# Minibinder variants against an HTH asnC-type domain-containing protein

Target, an HTH asnC-type domain-containing protein: MTPLDDTDRELIALLRDDGRATVAALAARLKVARGTVQNRMARLQREGVIVGYTVRLKPQIEAHRIRALMNIAVDGNGGDAVLKALRGHPHVTALYTTNGRWDIVAELQAESLEAFDRVLSAIRLISGIASSETSLLLSIHKL

Starting binder: DRLAIIVVRWNRRRRTIELDLEIVLERDGRRWIFRMSREARARGDDGELDRARREFFAALRRAIEEMVNQ

Predicted complex (target, then binder):
Amino acid sequence: MTPLDDTDRELIALLRDDGRATVAALAARLKVARGTVQNRMARLQREGVIVGYTVRLKPQIEAHRIRALMNIAVDGNGGDAVLKALRGHPHVTALYTTNGRWDIVAELQAESLEAFDRVLSAIRLISGIASSETSLLLSIHKL
Amino acid sequence: DRLAIIVVRWNRRRRTIELDLEIVLERDGRRWIFRMSREARARGDDGELDRARREFFAALRRAIEEMVNQ
């Protein structure tokens, strides 16, 4: 993989802000030729530095989703197996290993309380988990 | 606005589940706090823990519906 230079990093930053920015707009902001932008974008995609694009939604549209943090303590040396199992769950959006009282932190997301309840039930069945503590924050609206 | 904090604690060795709910309602500069807790211990299999969790979430849904309808 070719090391990223300053132009690459600035291009990536602009694309993070607006993934639909035109080549012309990017070239103008970077003060380089359009061909330079095209070649750099093609290389970053070809080399796997840019893996894809996505959308950001208004917070109020996403506010109905339930988000939670789950702290997990594992039995003995079971941590790698538990991590592998958690990576396979569609509602686990991030995983971290930690030190101290907890071994794993998982970020969870679900569309409803019913879906979240099923996620908790499924994770509890994973062999190797000794205990868990899940905290979630709900926004409750009047009619 | 309203804020609900739910903590679900599960311990396999003790065969226990603890469920805590705190709802904070803020309206017109005033704050109201509602709390609900449930704890269960399984004696035979883990079905008792699943039942306790389901009952807690059902009670939570009813409480939210009641708050919305006020």

All structures and outcomes here are computed predictions, and none comes from an experiment.

1. With Arg12 to Gly, Arg13 to Tyr and Ile64 to Val, the binder is predicted to underperform the running best, here the starting design. Loop residue Arg12 normally forms a salt bridge with target Asp75 and hydrogen bonds to the backbone of target Ile129 and Ala130. Arg13 only grazes Ala130, while helix residue Ile64 rests against target Ile140. The mutant cannot be placed reliably, perhaps because glycine removes the loop's side-chain anchor.

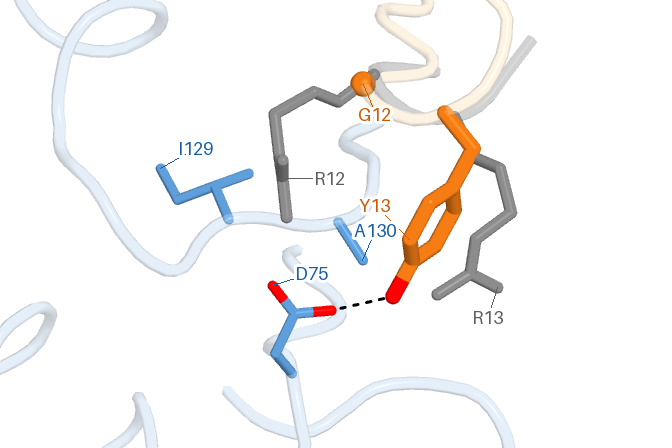
Arg12 to Gly and Arg13 to Tyr, with old side chains gray, new ones orange, and target Asp75, Ile129 and Ala130 blue. Only one of the repeated predictions is pictured each time, with dashes for its possible hydrogen bonds; a bond that most other predictions lack is treated as absent in the text.

2. The Val8 to Tyr, Arg9 to Tyr and Trp10 to Ser mutant is expected to be less able to bind the target. In the running best's first strand, Val8 meets target Leu120, Arg9 pairs with target Glu133, and Trp10 lies against target Arg124, Ile129 and Ser131. No dependable complex emerges. Crowding at position 8, the missing charge or the missing indole ring could each contribute.

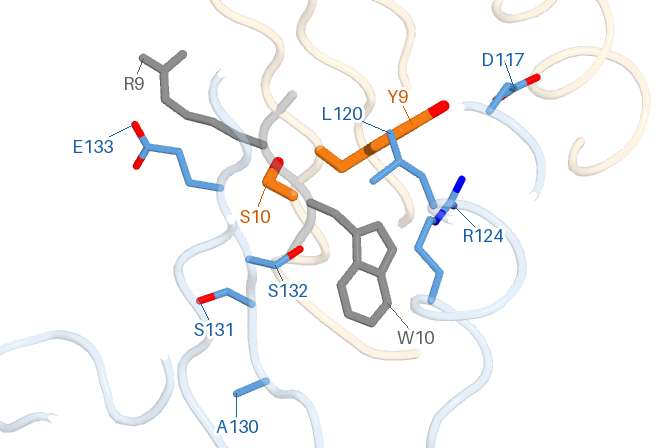
Arg9 to Tyr and Trp10 to Ser, with target residues including Arg124, Ser131 and Glu133.

3. The Arg2 to Gln, Ile23 to Tyr and Arg53 to Asp mutant looks, in prediction, like a worse binder than the running best. Arg2 originally lies along target Ile140, Ile23 has no lasting target contact, and helix residue Arg53 forms a salt bridge with target Asp117. The mutant's placement is uncertain, but aspartate at position 53 would plausibly turn that attraction into repulsion.

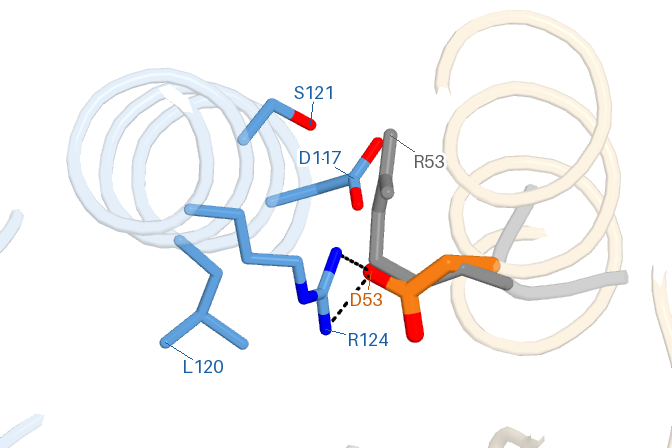
Arg53 to Asp, with target Asp117, Leu120, Ser121 and Arg124.

4. Swapping Arg2 to Leu and Arg61 to Glu is predicted to make a far tighter binder than the running best. Leu2 keeps the backbone hydrogen bond and packing with target Ile140, a natural partner for a nonpolar side chain. On the helix, position 61 trades its salt bridge with target Glu114 for contact with target Leu113. Binder Arg53 also gains hydrogen bonds to target Ser121 and the Asp117 backbone, and no longer sits near the like charge of target Arg124. Neither swap can be credited alone, and both are carried forward.

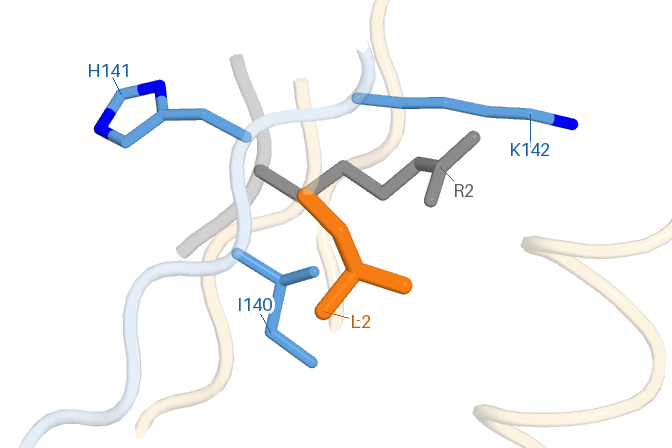
Arg2 to Leu, with target Ile140, His141 and Lys142.

5. The mutant with Ala4 to Phe, Val8 to Tyr and Gly47 to His is classed as strongly reducing predicted affinity. Ala4 and Val8 pair through their backbones with target Leu138 and Thr134, and helix residue Gly47 just brushes target Arg124. The mutant has no convincing bound arrangement, possibly because aromatic rings do not fit where the strands meet.

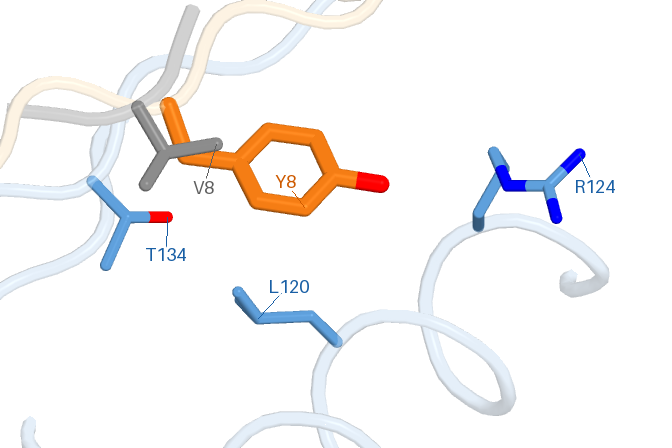
Val8 to Tyr, with target Leu120, Arg124 and Thr134.

6. With Ile5 to Gly, Ile6 to Phe and Arg53 to Val, the binder is predicted to fall far short of the running best. The isoleucines normally cover target Leu136, Leu137 and Leu138. New contacts cannot be assigned with confidence, but glycine probably loosens the strand, and valine cannot reproduce the polar bonds from Arg53 to target Asp117 and Ser121.

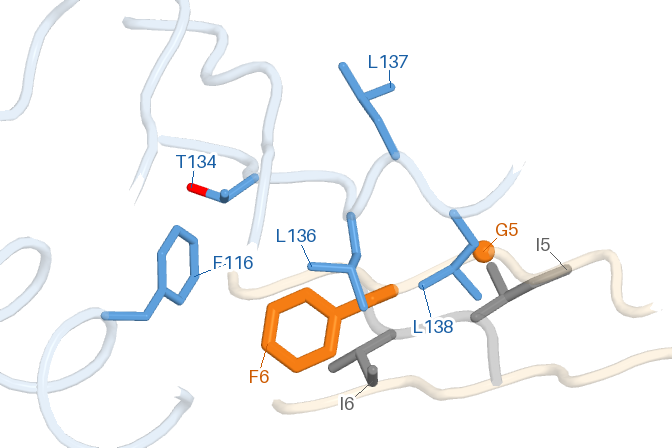
Ile5 to Gly and Ile6 to Phe, with target Phe116, Thr134 and Leu136 through Leu138.

7. The Leu2 to Asp, Leu3 to Ala and Ile6 to Leu mutant is expected to bind about as well as the running best. Asp2 lets go of target Ile140, Ala3 gives up target Leu137 and Ser139, and binder Asp1 loses its hydrogen bond to target His141. Leu6 retains backbone pairing and packing with target Leu136, though not the contact with Leu138. Packing near the strand's start therefore seems dispensable here. The swaps are not kept.

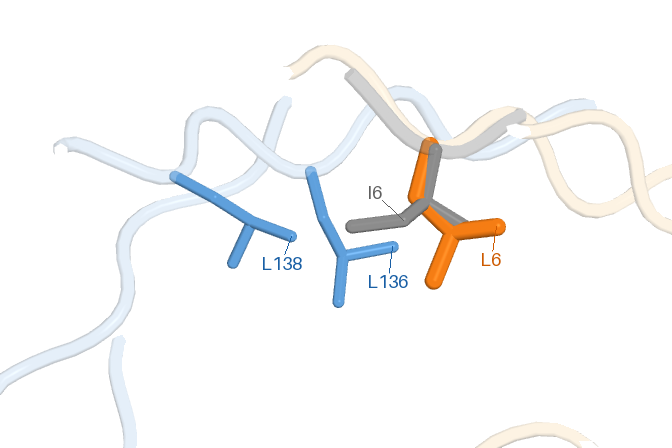
Ile6 to Leu, with target Leu136 and Leu138.

8. As modelled, the Asn11 to Gln, Arg13 to Gly and Leu60 to Phe mutant looks neither better nor worse than the running best. Gln11 still meets target Ser131, Phe60 remains a nonpolar partner for target Leu113, and Gly13 loses only a glancing contact with target Ala130. Binder Asp45 gains a salt bridge with target Arg124, without evident net benefit. The running best stays.

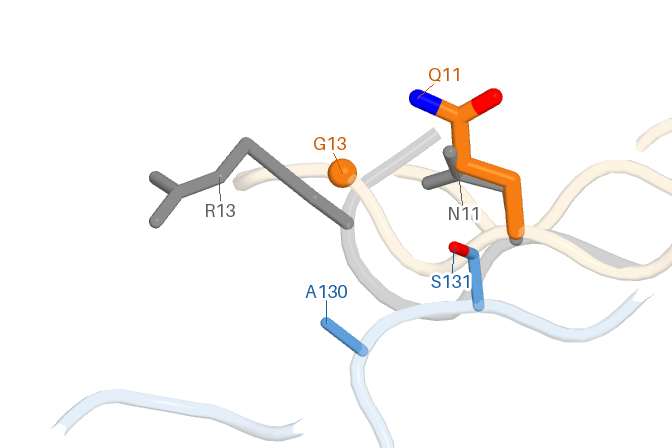
Asn11 to Gln and Arg13 to Gly, with target Ala130 and Ser131.

9. Asp1 to Asn, Asn11 to Phe and Arg53 to Ala together count as sharply affinity-reducing in the prediction. Beforehand, Asp1 hydrogen bonds to target His141, Asn11 touches target Ser131, and Arg53 engages target Asp117, Leu120 and Ser121. The mutant finds no trustworthy position. Alanine's inability to reach across to the target helix is one likely cause.

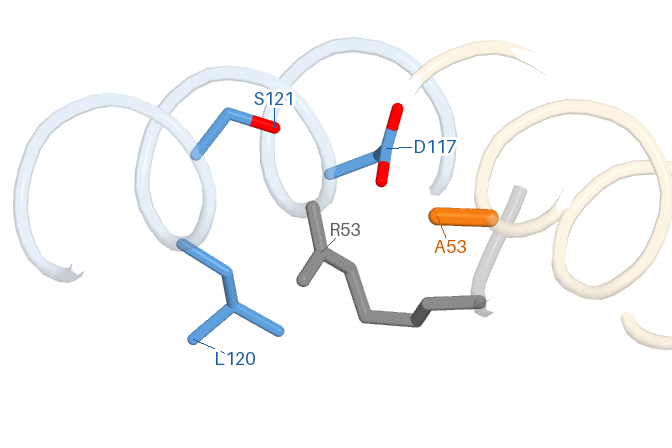
Arg53 to Ala, with target Asp117, Leu120 and Ser121.

10. With Arg12 to Glu and Leu60 to Arg, the binder is computed to underperform the running best by a wide margin. Arg12 hydrogen bonds to the backbone of target Ile126 and Ile129, and Leu60 sits against target Leu113. The new geometry is uncertain, but glutamate cannot donate hydrogen bonds as arginine does, and Arg60 would bring charge to a nonpolar contact.

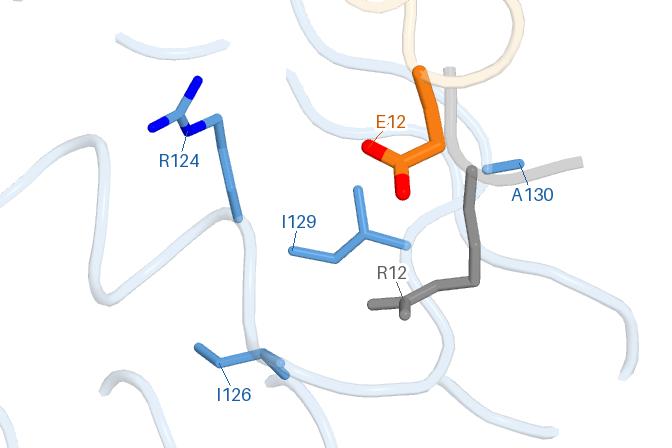
Arg12 to Glu, with target Arg124, Ile126, Ile129 and Ala130.

11. The Ile6 to Phe, Val8 to Leu and Trp10 to Ser mutant is expected to be much less able to bind. The original residues pair with the backbone of target Leu136, Thr134 and Ser132, respectively. No reliable complex is obtained. Alternate strand residues point the same way, so the swaps may crowd one part of that face while hollowing out another.

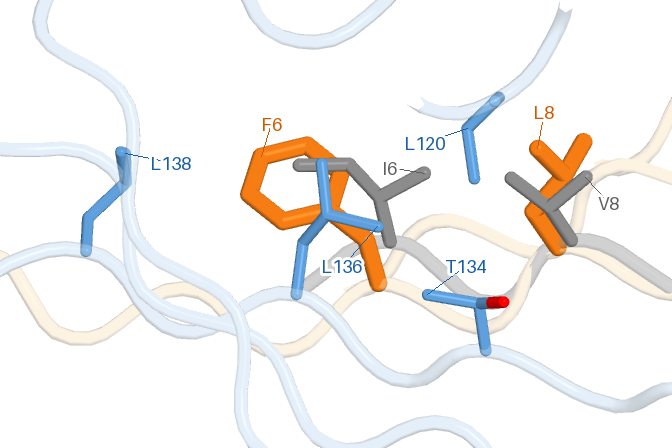
Ile6 to Phe and Val8 to Leu, with target Leu120, Thr134, Leu136 and Leu138.

12. The Asp1 to Phe, Arg9 to Asn and Phe57 to His mutant looks, by computation, like a far worse binder than the running best. Helix residue Phe57 normally nestles among target Leu113, Phe116, Asp117 and Leu120, a largely nonpolar patch that may suit histidine poorly. The bonds from Asp1 to target His141 and from Arg9 to target Glu133 are also at risk, though the mutant's contacts are unresolved.

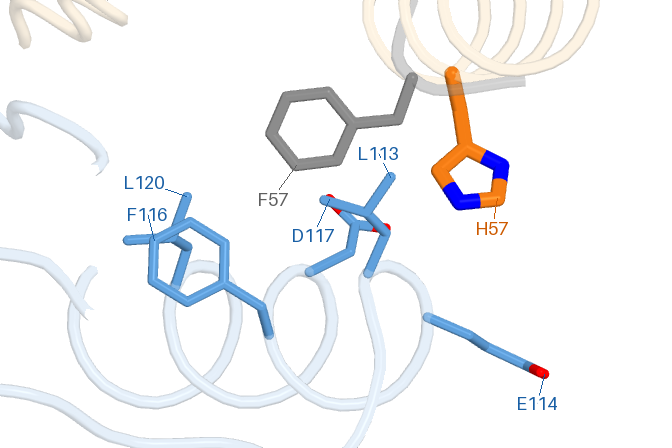
Phe57 to His, with target Leu113, Glu114, Phe116, Asp117 and Leu120.

13. Swapping Ala4 to Leu and Arg12 to Val is predicted to make a far looser binder than the running best. The mutant does not settle clearly on the target, so any explanation is tentative. Leucine may be too large where Ala4 pairs with target Leu138, and valine's side chain cannot bond to the backbone of target Ile126 and Ile129.

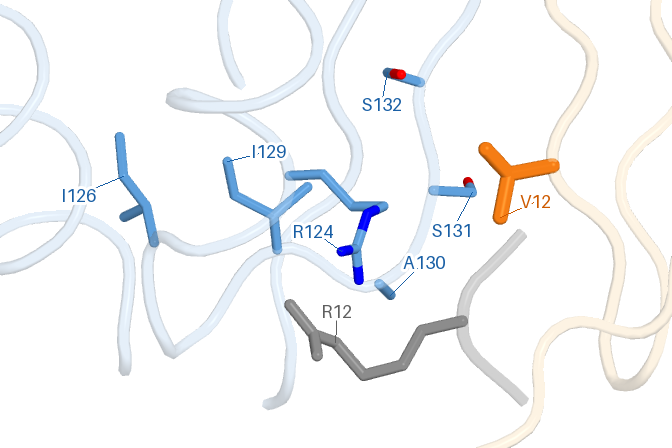
Arg12 to Val, overlaid on the earlier design's pose, with target residues including Ile126, Ile129 and Ala130.

14. The mutant with Asp1 to Arg and Asp46 to Glu is classed as greatly lowering predicted affinity. Arg1 loses the hydrogen bond to target His141 and merely skims target Ser139, Ile140 and Leu143. On the helix, Glu46 preserves the salt bridge with target Arg124, but binder Arg53 is again near that positive charge and loses its bond to the target Asp117 backbone. Either region could account for the drop.

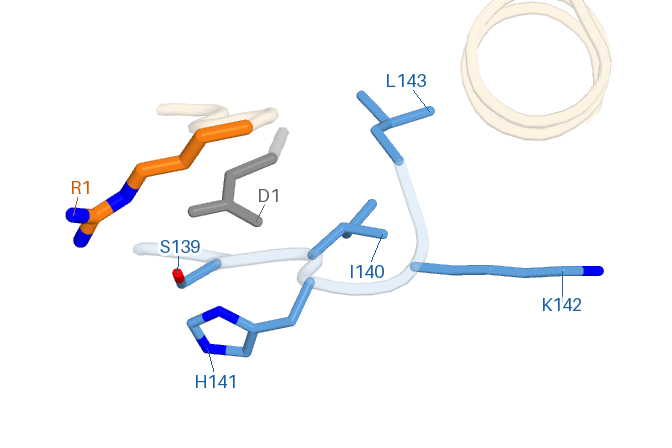
Asp1 to Arg, with target Ser139 through Leu143.

15. With Arg12 to Tyr and Arg53 to Pro, the binder is predicted to perform far below the running best. Tyr12 holds on to target Ala130 but loses the bonds to target Ile126 and Ile129. Pro53 hardly reaches target Asp117, gives up target Leu120 and Ser121, and may distort its own helix. A new salt bridge from binder Arg13 to target Asp75 apparently cannot compensate.

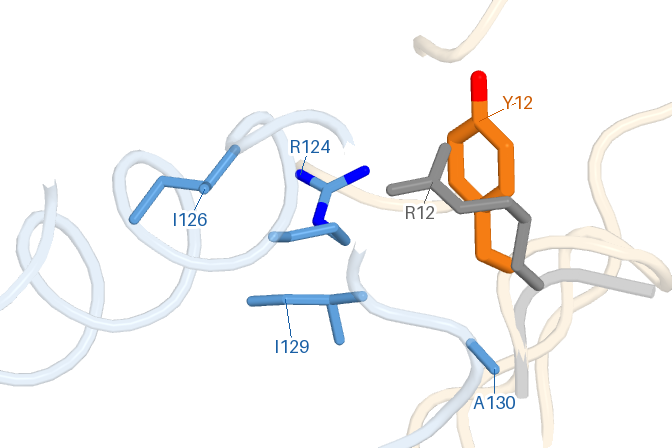
Arg12 to Tyr, with target Arg124, Ile126, Ile129 and Ala130.

16. The Asp1 to Ser, Leu3 to His and Trp10 to Leu swaps are expected to leave the binder far less able to bind. Asp1 ordinarily meets target His141, Leu3 meets target Leu137 and Ser139, and Trp10 spans target Arg124, Ile129 and Ser131. The mutant's binding mode is unclear. Leucine, like serine, may be too small to replace the broad tryptophan ring.

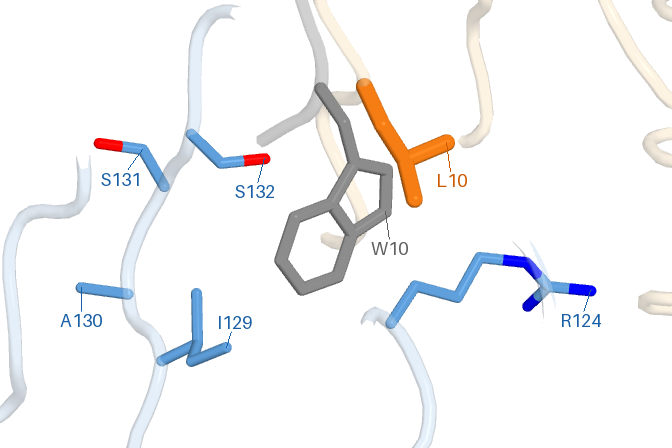
Trp10 to Leu, with target Arg124 and Ile129 through Ser132.

17. In prediction, the Leu3 to His and Asn11 to Glu mutant looks like a worse binder than the running best. His3 exchanges packing against target Leu137 and Ser139 for a hydrogen bond to Ser139, while Glu11 stays against target Ser131. Binder Ile6 and Arg12 lose packing with target Leu138 and Ala130, respectively. These modest changes do not clearly explain the decline.

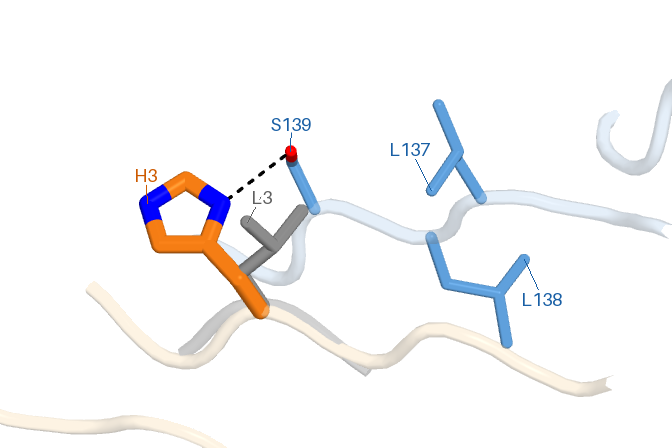
Leu3 to His, with target Leu137, Leu138 and Ser139.

18. Swapping Arg12 to His and Arg54 to Met is predicted to loosen binding greatly relative to the running best. Helix residue Arg54 normally forms a salt bridge with target Asp117, which neutral methionine cannot do. Histidine may also be too short to replace the bonds from Arg12 to target Ile126 and Ile129. No credible complex is available to check either idea.

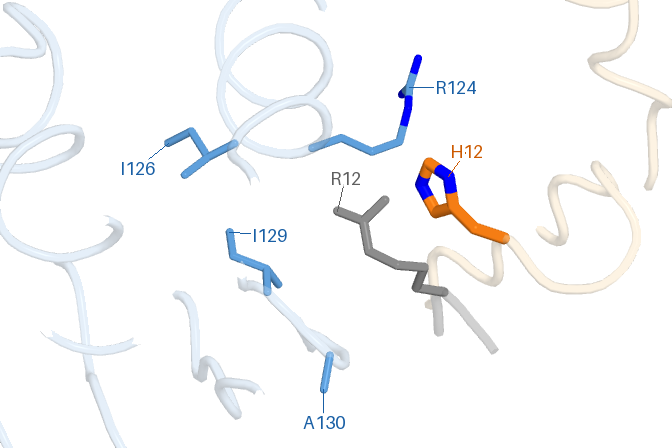
Arg12 to His, with target Arg124, Ile126, Ile129 and Ala130.

19. The mutant with Leu3 to Asp, Ile5 to Leu and Val68 to Ala is classed as enhancing predicted affinity. Asp3 replaces packing against target Leu137 and Ser139 with a hydrogen bond to Ser139. Leu5 touches target Leu137 more lightly than Ile5 does, and helix residue Ala68 retains a backbone hydrogen bond to target Lys142. His3 also bonds to Ser139 in mutant 17, so that bond alone does not explain the gain. All three swaps are carried forward.

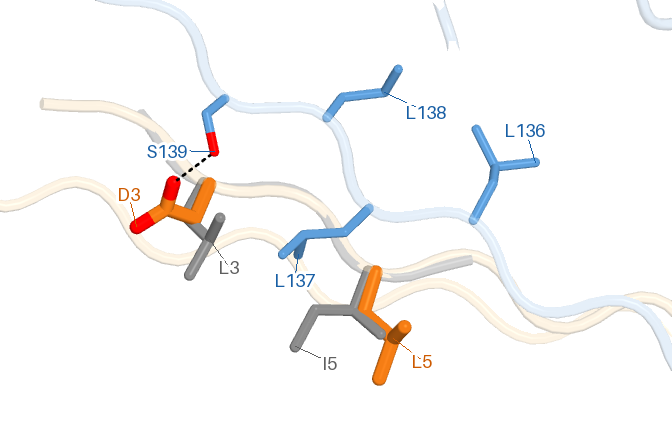
Leu3 to Asp and Ile5 to Leu, with target Leu136 through Ser139.

The best design overall is mutant 19, which carries Leu2, Asp3, Leu5, Glu61 and Ala68. Its interface is confidently modelled, and it is predicted to bind far better than the start.

Final binder: DLDALIVVRWNRRRRTIELDLEIVLERDGRRWIFRMSREARARGDDGELDRARREFFAALERAIEEMANQ

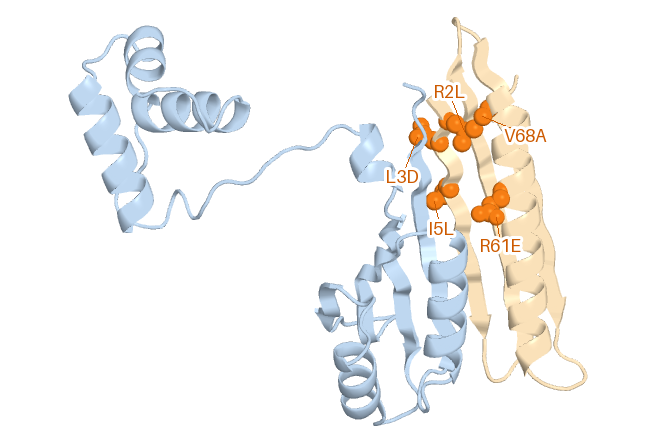
The final complex, with the target pale blue, the binder pale orange, and side chains that differ from the start as orange spheres.

The predictions favor a binder that pairs a strand with target residues 130 to 140 and lays a helix against target residues 113 to 124. Every mutant combines swaps, so preferences at single positions are inferences. Along the binder's strand and loop, they point to Asp1 for target His141, a small Ala4, an aliphatic residue at 6, a compact Val8, Arg9 for target Glu133, a broad Trp10, and Arg12 to bond with the target backbone. On the helix, they favor Arg53 and Arg54 facing target Asp117, an acidic residue such as Asp50 near target Arg124, and Phe57 plus a nonpolar residue at 60 against target Leu113.

Binder positions 2, 3, 5, 11, 13, 61 and 68 accept at least some substitutions. The predictions weigh against added bulk at 4 or 8, phenylalanine at 6, a smaller residue at 10, polar side chains at 57 or 60, and replacing Asp1, Arg12 or Arg53.